Designing an antibody Fv against a RelE/StbE family toxin

The target was a bacterial type II toxin-antitoxin system mRNA interferase toxin of the RelE/StbE family.

Target sequence: MIYSVKFTHQAEEDIVRLDKPIAQHVSNKIDWLSQSIEYITPFPFGDKYKGKYKLRVGDWRVIYSFEHTTQIITVYAVRHRSEVYKI

Starting Fv, numbered sequentially along each chain: VH: EVQLLESGGGLVQPGGSLRLSCAVSGITFSKYMFNWVRQAPGKGLEWIGIILPRGFADYATWAKGRFTISRDNSKNTVYLQMNSLRAEDTAVYYCARGNPSREPYYYFDLWGQGTLVTVSS VL: DIQMTQSPSSVSASVGDRVTITCQSSPSSNENIVSWYQQKPGKAPKLLIYEASNLESGVPSRFSGSGSGTDFTLTISSLQPEDFATYYCGGENDYSFGSTFGGGTKVEIK

Backbone model:
């Protein structure tokens, strides 16, 4: 099943700030996530963001959650790995 | 028993085309992603590309435009279409399964035996 | 543009020796996404180690992986006859779905 993807306001702003090639890679990997989430073990975010998961895109991290019953993935932010601790 | 079996290799002339197949058995094919990796004689491993469960494909920069990956979920088969072949495309071609437990792009827990493609006049 | 630089290119060793193979990621590997494969002549590669240090099921405990960031190591604590093979590290590709491989290390009988 393909999950619907929703973006928070912060996630949308984060993506707009990315260089176009990076934004395309992020978009492609989120699309992969939406197709594959039922079949993978999501990589949990550390204690700082309990209940959230991370998707790696090079040096960038997509911070997300999902709900199997509604089939929705929510993207909260896209941050450089060096900035992951600042939220 | 889970198996990946490549076929379709052989001798082809420069400029020619060839389609490789990877037959998959023993797993629910439609939920997995698959990779093509090649190895020239006496050389290292070289990633070619990946295909996602629903048919999205991505490629190494050098393969784009010449190589196309596709899948047929009804036949449990992955394909590699190779066009405009050159001598440097001579290699053993492997299909490999990405491990779905975490980041299946990065490590391949199941490989086929490979099929040899020779590009020669 | 991630490169995996593997060294040495070959090792001559005897049964029972400790063998160490290194792989250098440029740029640094995100969260230690490094794998190690064993390949015997005429055979497909076999996954040994994933995520830098996790042993794949069925792989003997004499194999271990370590390292972080830019430098990663595969160690065979006591080389066995069946361990004579070529070893490859694998790493993430830059910003995409792809993978990359080191150049390989051939472990040969002395």
């Amino acid at each position: 099943m393909i999950y619907s993807v929703k973006f928070t306001h912060q996630a949308e702003e984060d993506i707009v700030r990315l260089d176009k090639p990076i934004a395309q890679h992020v978009s492609n990997k989120i699309d992969w996530l939406s197709q594959s989430i039922e079949y993978i073990t999501p990589f949990p975010f550390g204690d700082k963001y309990k209940g959230k998961y991370k998707l790696r895109v090079g040096d960038w991290r997509v911070i997300y959650s999902f709900e199997h019953t509604t089939q929705i993935i929510t993207v909260y932010a896209v941050r450089h790995r060096s900035e992951v601790y600042k939220i | 028993e889970v198996q990946l079996l490549e076929s379709g290799g052989g001798l082809v002339q420069p400029g020619g085309s060839l389609r490789l197949s990877c037959a998959v058995s023993g797993i629910t094919f439609s939920k997995y992603m698959f990779n093509w990796v090649r190895q020239a004689p006496g050389k290292g491993l070289e990633w070619i590309g990946i295909i996602l469960p629903r048919g999205f494909a991505d490629y190494a920069t050098w393969a784009k435009g010449r190589f196309t990956i596709s899948r047929d979920n009804s036949k449990n088969t992955v394909y590699l279409q190779m066009n405009s072949l050159r001598a440097e495309d001579t290699a053993v071609y492997y299909c490999a399964r990405g491990n779905p437990s975490r980041e299946p792009y990065y490590y391949f827990d199941l490989w086929g035996q490979g099929t040899l493609v020779t590009v020669s006049s | 543009d991630i490169q995996m630089t593997q060294s040495p290119s070959s090792v001559s060793a005897s049964v029972g020796d400790r063998v160490t193979i290194t792989c250098q990621s440029s740029p640094s590997s995100n969260e230690n996404i490094v794998s190690w494969y064993q390949q015997k002549p005429g055979k497909a590669p076999k996954l040994l180690i994933y995520e830098a240090s996790n042993l794949e099921s069925g792989v003997p405990s004499r194999f271990s992986g370590s390292g972080s960031g830019t430098d990663f190591t595969l160690t065979i604590s006591s080389l066995q006859p069946e361990d004579f093979a070529t070893y490859y590290c694998g790493g993430e590709n830059d910003y995409s779905f792809g993978s990359t491989f080191g150049g390989g290390t051939k472990v040969e009988i002395k």

All structures and binding changes here are a model's predictions, not measurements.

The first candidate combined heavy p.Lys31Arg and p.Tyr105Pro with light p.Asn30Asp and p.Asn93Glu, and it was predicted to bind better. Heavy Arg31 kept the lysine's packing against target Tyr39 and added a hydrogen bond to it. Light Asn30 had hydrogen-bonded to target Arg81, whereas the aspartate formed salt bridges with target Arg56 and Arg61 and touched Tyr85. An acid plausibly suited this basic patch, although light Glu31 lost its own bridge to target Arg61. Heavy Pro105 gave up the tyrosine's contacts with target Lys29 and Trp32, and light position 93 had no stable partner either way. No single swap could take the credit, and all four entered the template, meaning the best design so far.

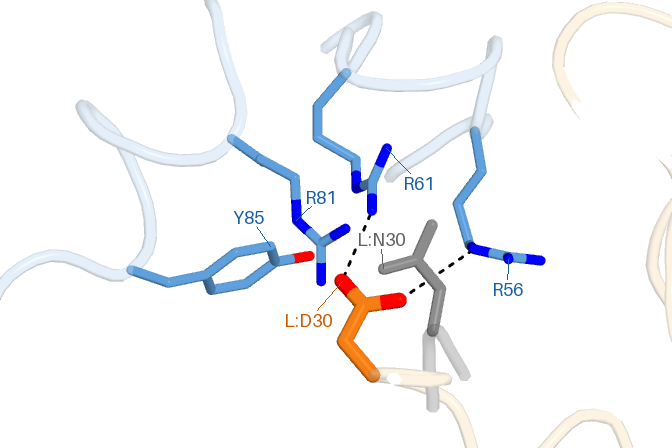
Light p.Asn30Asp with the old binder laid onto the new pose, showing the old side chain in gray, the new in orange, and target Arg56, Arg61, Arg81 and Tyr85 in blue. In every panel, a dashed line is a polar contact in that particular model; the description keeps to bonds found in a majority of the models.

Next came heavy p.Arg54Tyr with light p.Ile33Trp, p.Tyr95Phe and p.Ser96Glu. Predicted affinity decreased sharply. In the template, heavy Arg54 made a salt bridge with target Asp31 and a hydrogen bond with Gln35, light Ile33 touched target Phe43, and light Tyr95 lay against target His25, Val57, Gly58 and Trp60. The candidate could not be placed reliably on the toxin, so the cause remained unclear, and the template stood.

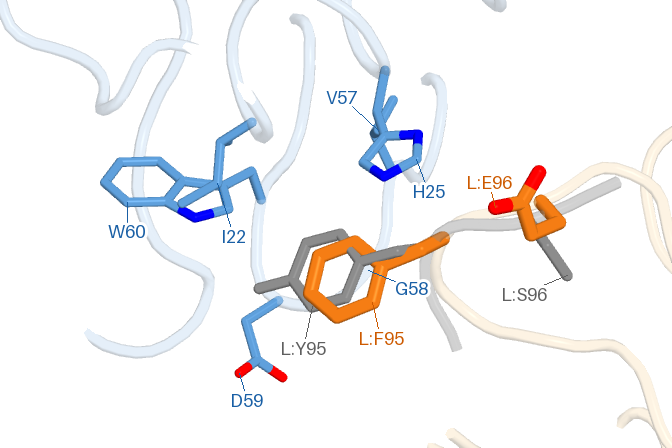
Light p.Tyr95Phe and p.Ser96Glu near target His25, Val57, Gly58 and Trp60.

Heavy p.Ser101Arg together with light p.Phe97Tyr was predicted to weaken binding. Heavy position 101 still bonded to target Thr41 through its backbone, which needs no particular side chain. Light Tyr97 gained hydrogen bonds to the backbone of target Asn28 and Lys29 but lost the phenylalanine's packing against Asn28. Elsewhere, salt bridges were reshuffled and light Ile33 left target Phe43. The added hydrogen bonds did not bring a net gain, and neither swap was kept.

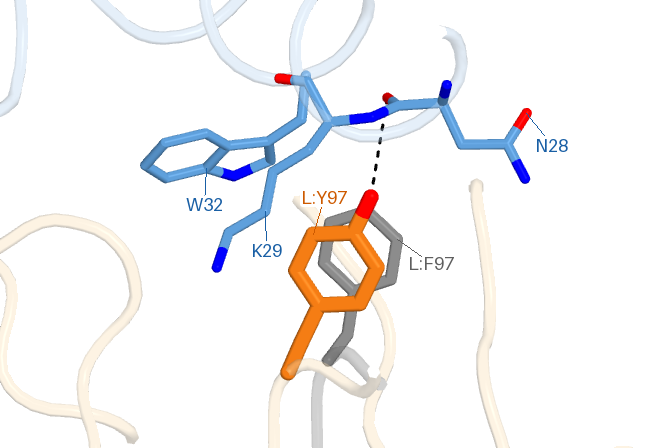
Light p.Phe97Tyr beside target Asn28, Lys29 and Trp32.

For heavy p.Arg102Met with light p.Phe97Gln, the predicted effect was strongly negative. Heavy Arg102 had hydrogen-bonded to the backbone of target Thr41 and Pro42 and leaned on Phe43, while light Phe97 covered target Asn28, Lys29 and Trp32. A methionine side chain cannot donate those bonds, and glutamine has no aromatic face. Either loss could have mattered, but there was no trustworthy structure to inspect.

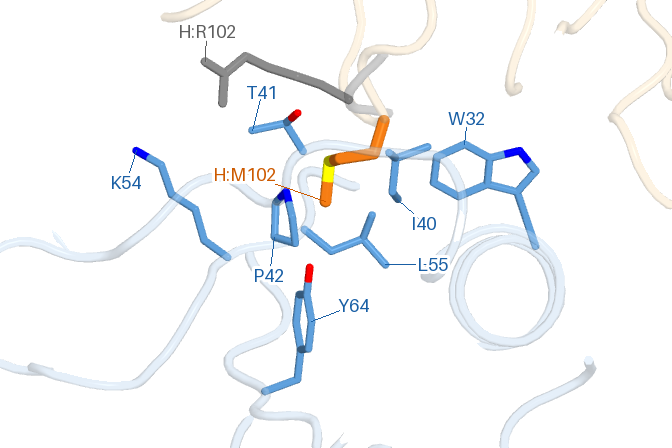
Heavy p.Arg102Met with nearby target residues including Ile40, Thr41 and Pro42.

A candidate carrying heavy p.Met33Arg, p.Arg54Ala and p.Arg102Lys, plus light p.Tyr95Phe, was predicted to bind far worse. It put a charge where heavy Met33 had met target Trp32, removed the arginine that paired with target Asp31, and changed the group that reached the target backbone at Thr41 and Pro42. Its placement was uncertain, and these possible causes could not be separated.

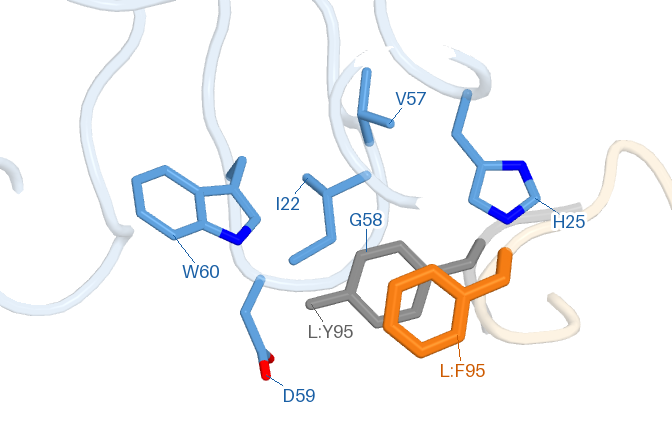
Light p.Tyr95Phe laid onto the template's pose, near target His25, Val57, Asp59 and Trp60.

Heavy p.Arg102Gly was then tried alone, and predicted affinity decreased steeply. Glycine left no side chain to reach target Thr41, Pro42 or Phe43, and the model found no convincing arrangement of the complex. This isolated heavy Arg102 as important in this template, perhaps because its flat guanidinium group could both donate hydrogen bonds and lie against a ring. Glycine may also have loosened the loop.

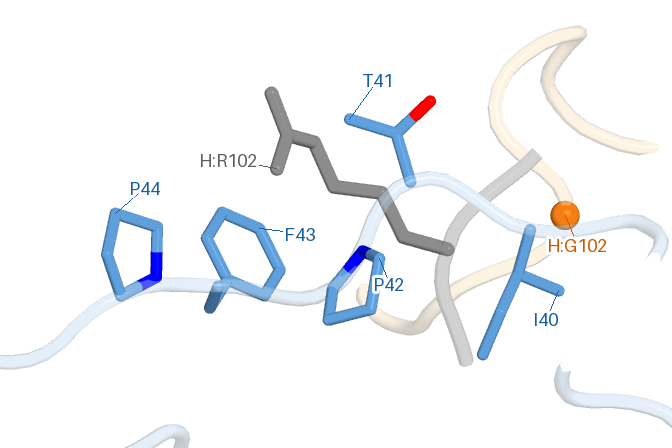
Heavy p.Arg102Gly alongside the target stretch from Ile40 to Pro44.

The combination of heavy p.Met33Phe and p.Asp58Tyr with light p.Ser99Ala was predicted to strengthen binding greatly. Where heavy Met33 had touched target Trp32, the phenylalanine settled against target Ser36, Tyr39 and Ile40. Heavy Tyr58 now met target Trp32, from a position that had made no lasting contact, while light position 99 stayed unengaged. Heavy Arg54 shifted toward target Glu38 and Tyr39, and heavy Pro53 also reached that tyrosine. Broader aromatic packing was a reasonable explanation, though no swap was isolated. This candidate became the template.

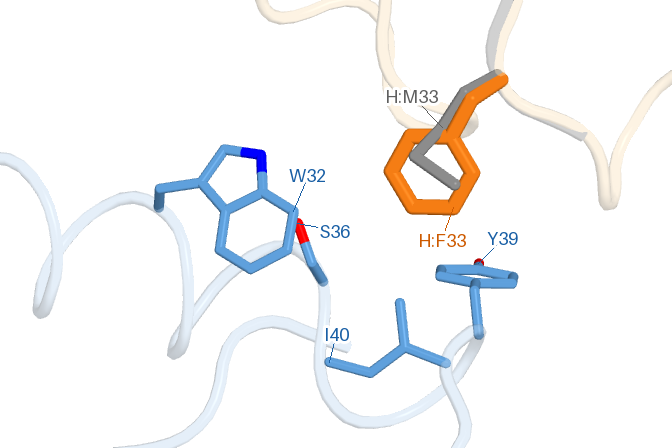
Heavy p.Met33Phe with target Trp32, Ser36, Tyr39 and Ile40, the old binder laid onto the new pose.

With heavy p.Arg54Met on its own, predicted affinity increased. The arginine's salt bridge to target Glu38 and hydrogen bond to Tyr39 disappeared. Methionine kept the packing against target Met1 and Tyr39 and extended it to Ile2 and Gln35, and heavy Tyr58 gained a hydrogen bond to target Gln35. A flexible nonpolar chain apparently suited this site better than a charged one, which is costly to pull out of water. The swap was carried forward.

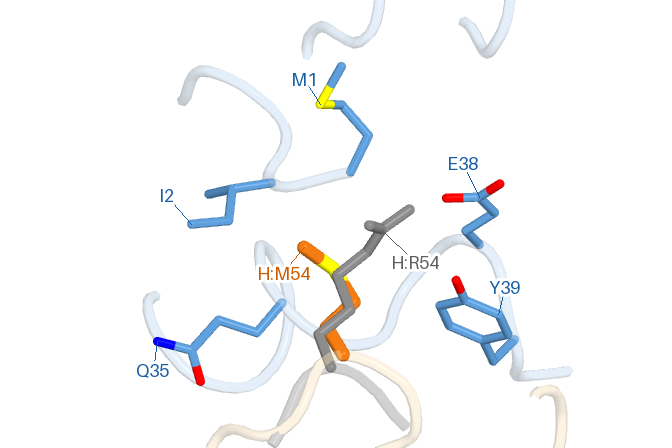
Heavy p.Arg54Met among target Met1, Ile2, Gln35, Glu38 and Tyr39.

Heavy p.Pro104Gly was combined with light p.Glu93Ile, p.Tyr95Arg and p.Phe97Leu, and the predicted effect was large and negative. Light Tyr95 had nestled against target His25, Val57, Gly58 and Trp60 and bonded to the backbone of Asp59. The arginine offered only a backbone hydrogen bond to target His25. Light Leu97 held target Lys29 and Trp32 but lost Asn28. The other two positions had only grazed the toxin, making the lost rings the likelier cause. The template was unchanged.

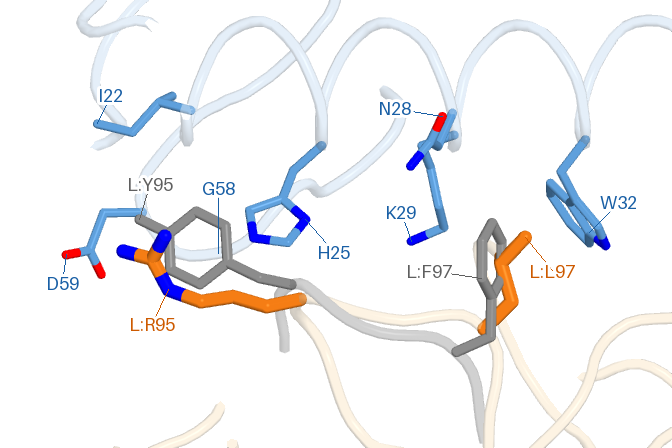
Light p.Tyr95Arg and p.Phe97Leu near target His25, Asn28, Lys29, Trp32 and Asp59.

Heavy p.Met54Tyr and p.Arg102Ser, joined by light p.Tyr95Asn and p.Ser96Glu, gave a candidate predicted to bind much worse. All four positions had been in contact: heavy Met54 at the target's N-terminus, heavy Arg102 at target Phe43, light Tyr95 around target Trp60, and the backbone of light Ser96 at target Lys29. No dependable complex emerged to show which disruption mattered most.

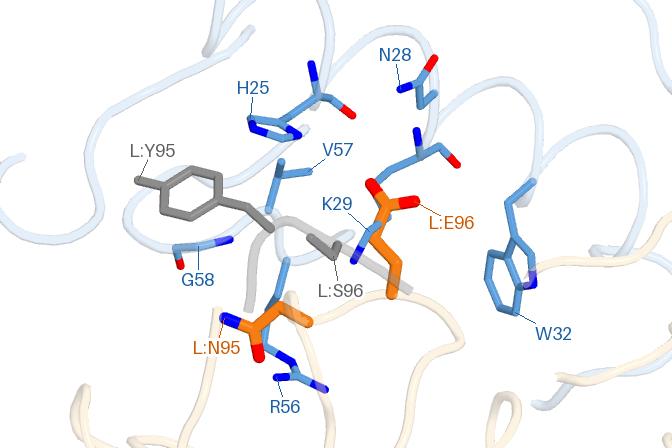
Light p.Tyr95Asn and p.Ser96Glu laid onto the template's pose, near target His25, Lys29, Val57 and Gly58.

After heavy p.Phe56Gln and p.Ser101Thr with light p.Glu93Tyr, predicted affinity decreased greatly. Heavy Phe56 had rested on target Ile2 and Gln35, but the glutamine found no stable partner, nor did light Tyr93. Heavy Phe33 and Met54 both lost target Tyr39, suggesting that the ring at heavy position 56 had supported a larger nonpolar cluster. A backbone hydrogen bond between heavy Thr101 and target Thr41 did not compensate.

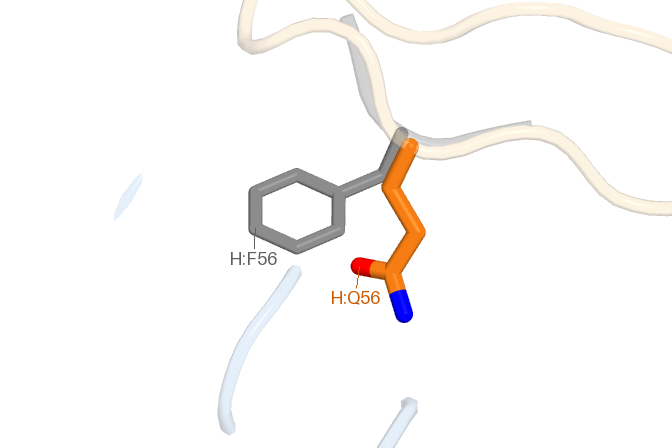
Heavy p.Phe56Gln with the old binder laid onto the new pose and no target residue close enough to draw.

The pair heavy p.Tyr32Asn and p.Ser101Gly had a roughly neutral predicted effect. Heavy position 32 had no persistent contact before or after, and position 101 only brushed target Thr41 in both forms. Neither side chain seemed to contribute much, and the template was retained.

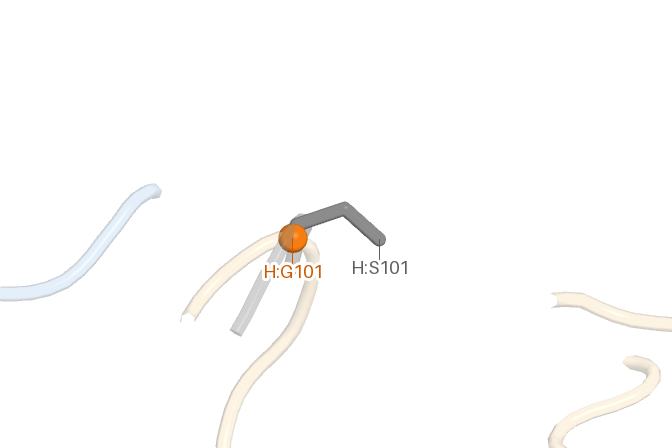
Heavy p.Ser101Gly, with no target residue near enough to show.

Together, heavy p.Phe56Ser and p.Tyr58Asp and light p.Phe97Leu were predicted to weaken binding severely. Heavy Ser56 hydrogen-bonded to target Gln35 but lost the ring's packing there and on Ile2. Heavy Asp58 let go of target Trp32 and Gln35, and light Leu97 again missed target Asn28. Other binder residues picked up contacts with target Lys29 and Trp32, apparently too little to replace three aromatic rings.

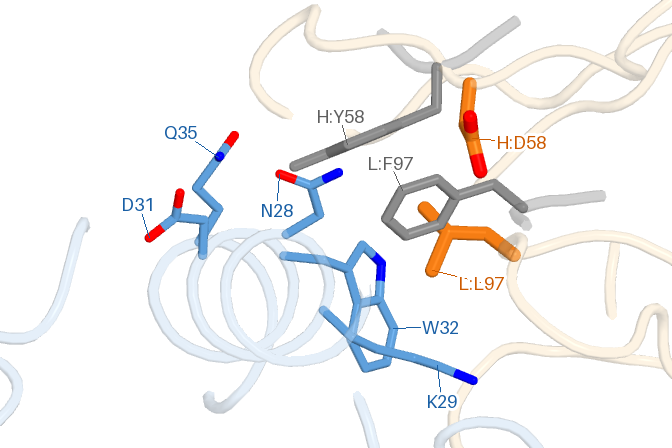
Light p.Phe97Leu and heavy p.Tyr58Asp with target Asn28, Lys29, Asp31, Trp32 and Gln35.

Another candidate joined heavy p.Leu52Asn to light p.Ile33Gly, p.Glu92Asp and p.Glu93Pro, and was predicted to bind far worse. Heavy Asn52 stayed on target Trp32 but traded packing against Gln35 for a hydrogen bond to Ser36. Light Asp92 preserved the salt bridge to target Arg56, while light positions 33 and 93 lost only glancing contacts. Light Tyr95, although unchanged, lost its hold on target Asp59 and Trp60, so its loop may have been disturbed. These swaps were dropped.

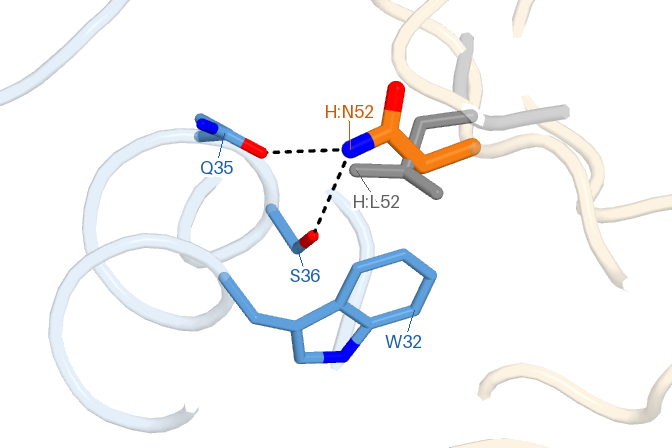
Heavy p.Leu52Asn beside target Trp32, Gln35 and Ser36.

For heavy p.Asn99Leu with light p.Ser29Asn, the predicted effect was positive. Neither position held a consistent contact before or after, so direct interactions did not explain it. Nearby, the backbones of heavy Ser101 and light Ser28 gained hydrogen bonds to target Thr41 and Arg81, respectively, and heavy Pro105 reached target Trp32, while light Asp30 lost its bridge to target Arg61. The swaps may have adjusted loop shape, and both were kept.

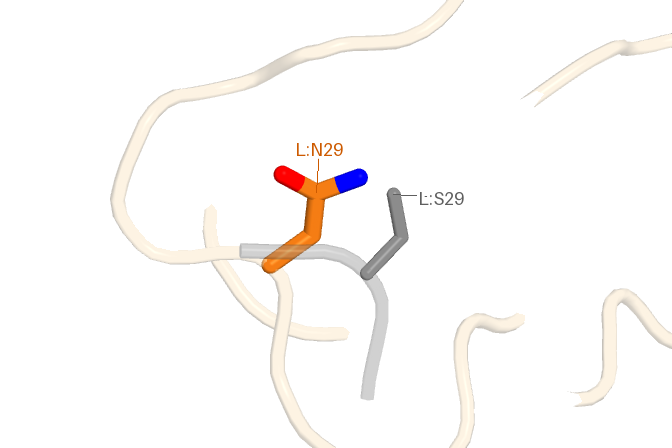
Light p.Ser29Asn, with no target residue within drawing distance.

That candidate was the best overall, with a confidently modelled interface, and was predicted to bind far better than the start. It carried heavy p.Lys31Arg, p.Met33Phe, p.Arg54Met, p.Asp58Tyr, p.Asn99Leu and p.Tyr105Pro, and light p.Ser29Asn, p.Asn30Asp, p.Asn93Glu and p.Ser99Ala.

Final Fv: VH: EVQLLESGGGLVQPGGSLRLSCAVSGITFSRYFFNWVRQAPGKGLEWIGIILPMGFAYYATWAKGRFTISRDNSKNTVYLQMNSLRAEDTAVYYCARGLPSREPPYYFDLWGQGTLVTVSS VL: DIQMTQSPSSVSASVGDRVTITCQSSPSNDENIVSWYQQKPGKAPKLLIYEASNLESGVPSRFSGSGSGTDFTLTISSLQPEDFATYYCGGEEDYSFGATFGGGTKVEIK

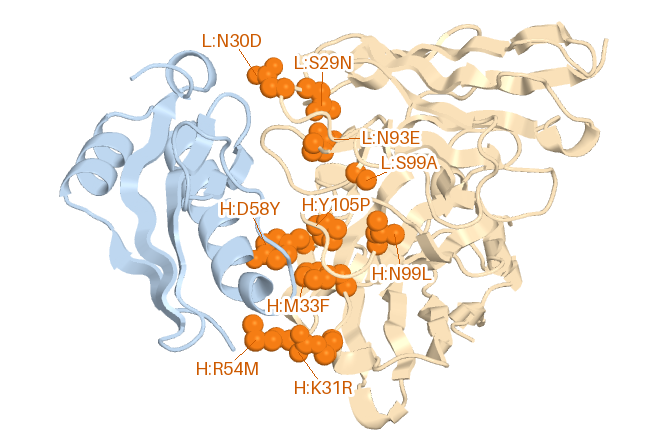
The whole final complex, with the target pale blue, the binder pale orange, and side chains that differ from the start as orange spheres.

The predictions favored broad nonpolar cover over target Ile2, Trp32, Gln35 and Tyr39, supplied by aromatic rings at heavy 33, 56 and 58, leucine at heavy 52, and methionine rather than arginine at heavy 54. They also favored light Phe97 against target Asn28, Lys29 and Trp32, and light Tyr95 against target His25 and Trp60. The target's basic patch of Lys54, Arg56, Arg61 and Arg81 was met by acids at light 30, 31 and 92. Heavy Arg102 appeared worth keeping, since every candidate replacing it was predicted to bind far worse, although it was not among the final design's contacts.

What the predictions disfavored, mostly in combined swaps, was exchanging the interface rings for smaller, polar or charged side chains, or giving up packing for an extra hydrogen bond. The preferred binder brought rings and nonpolar chains to the target's helical face and acids to its basic patch.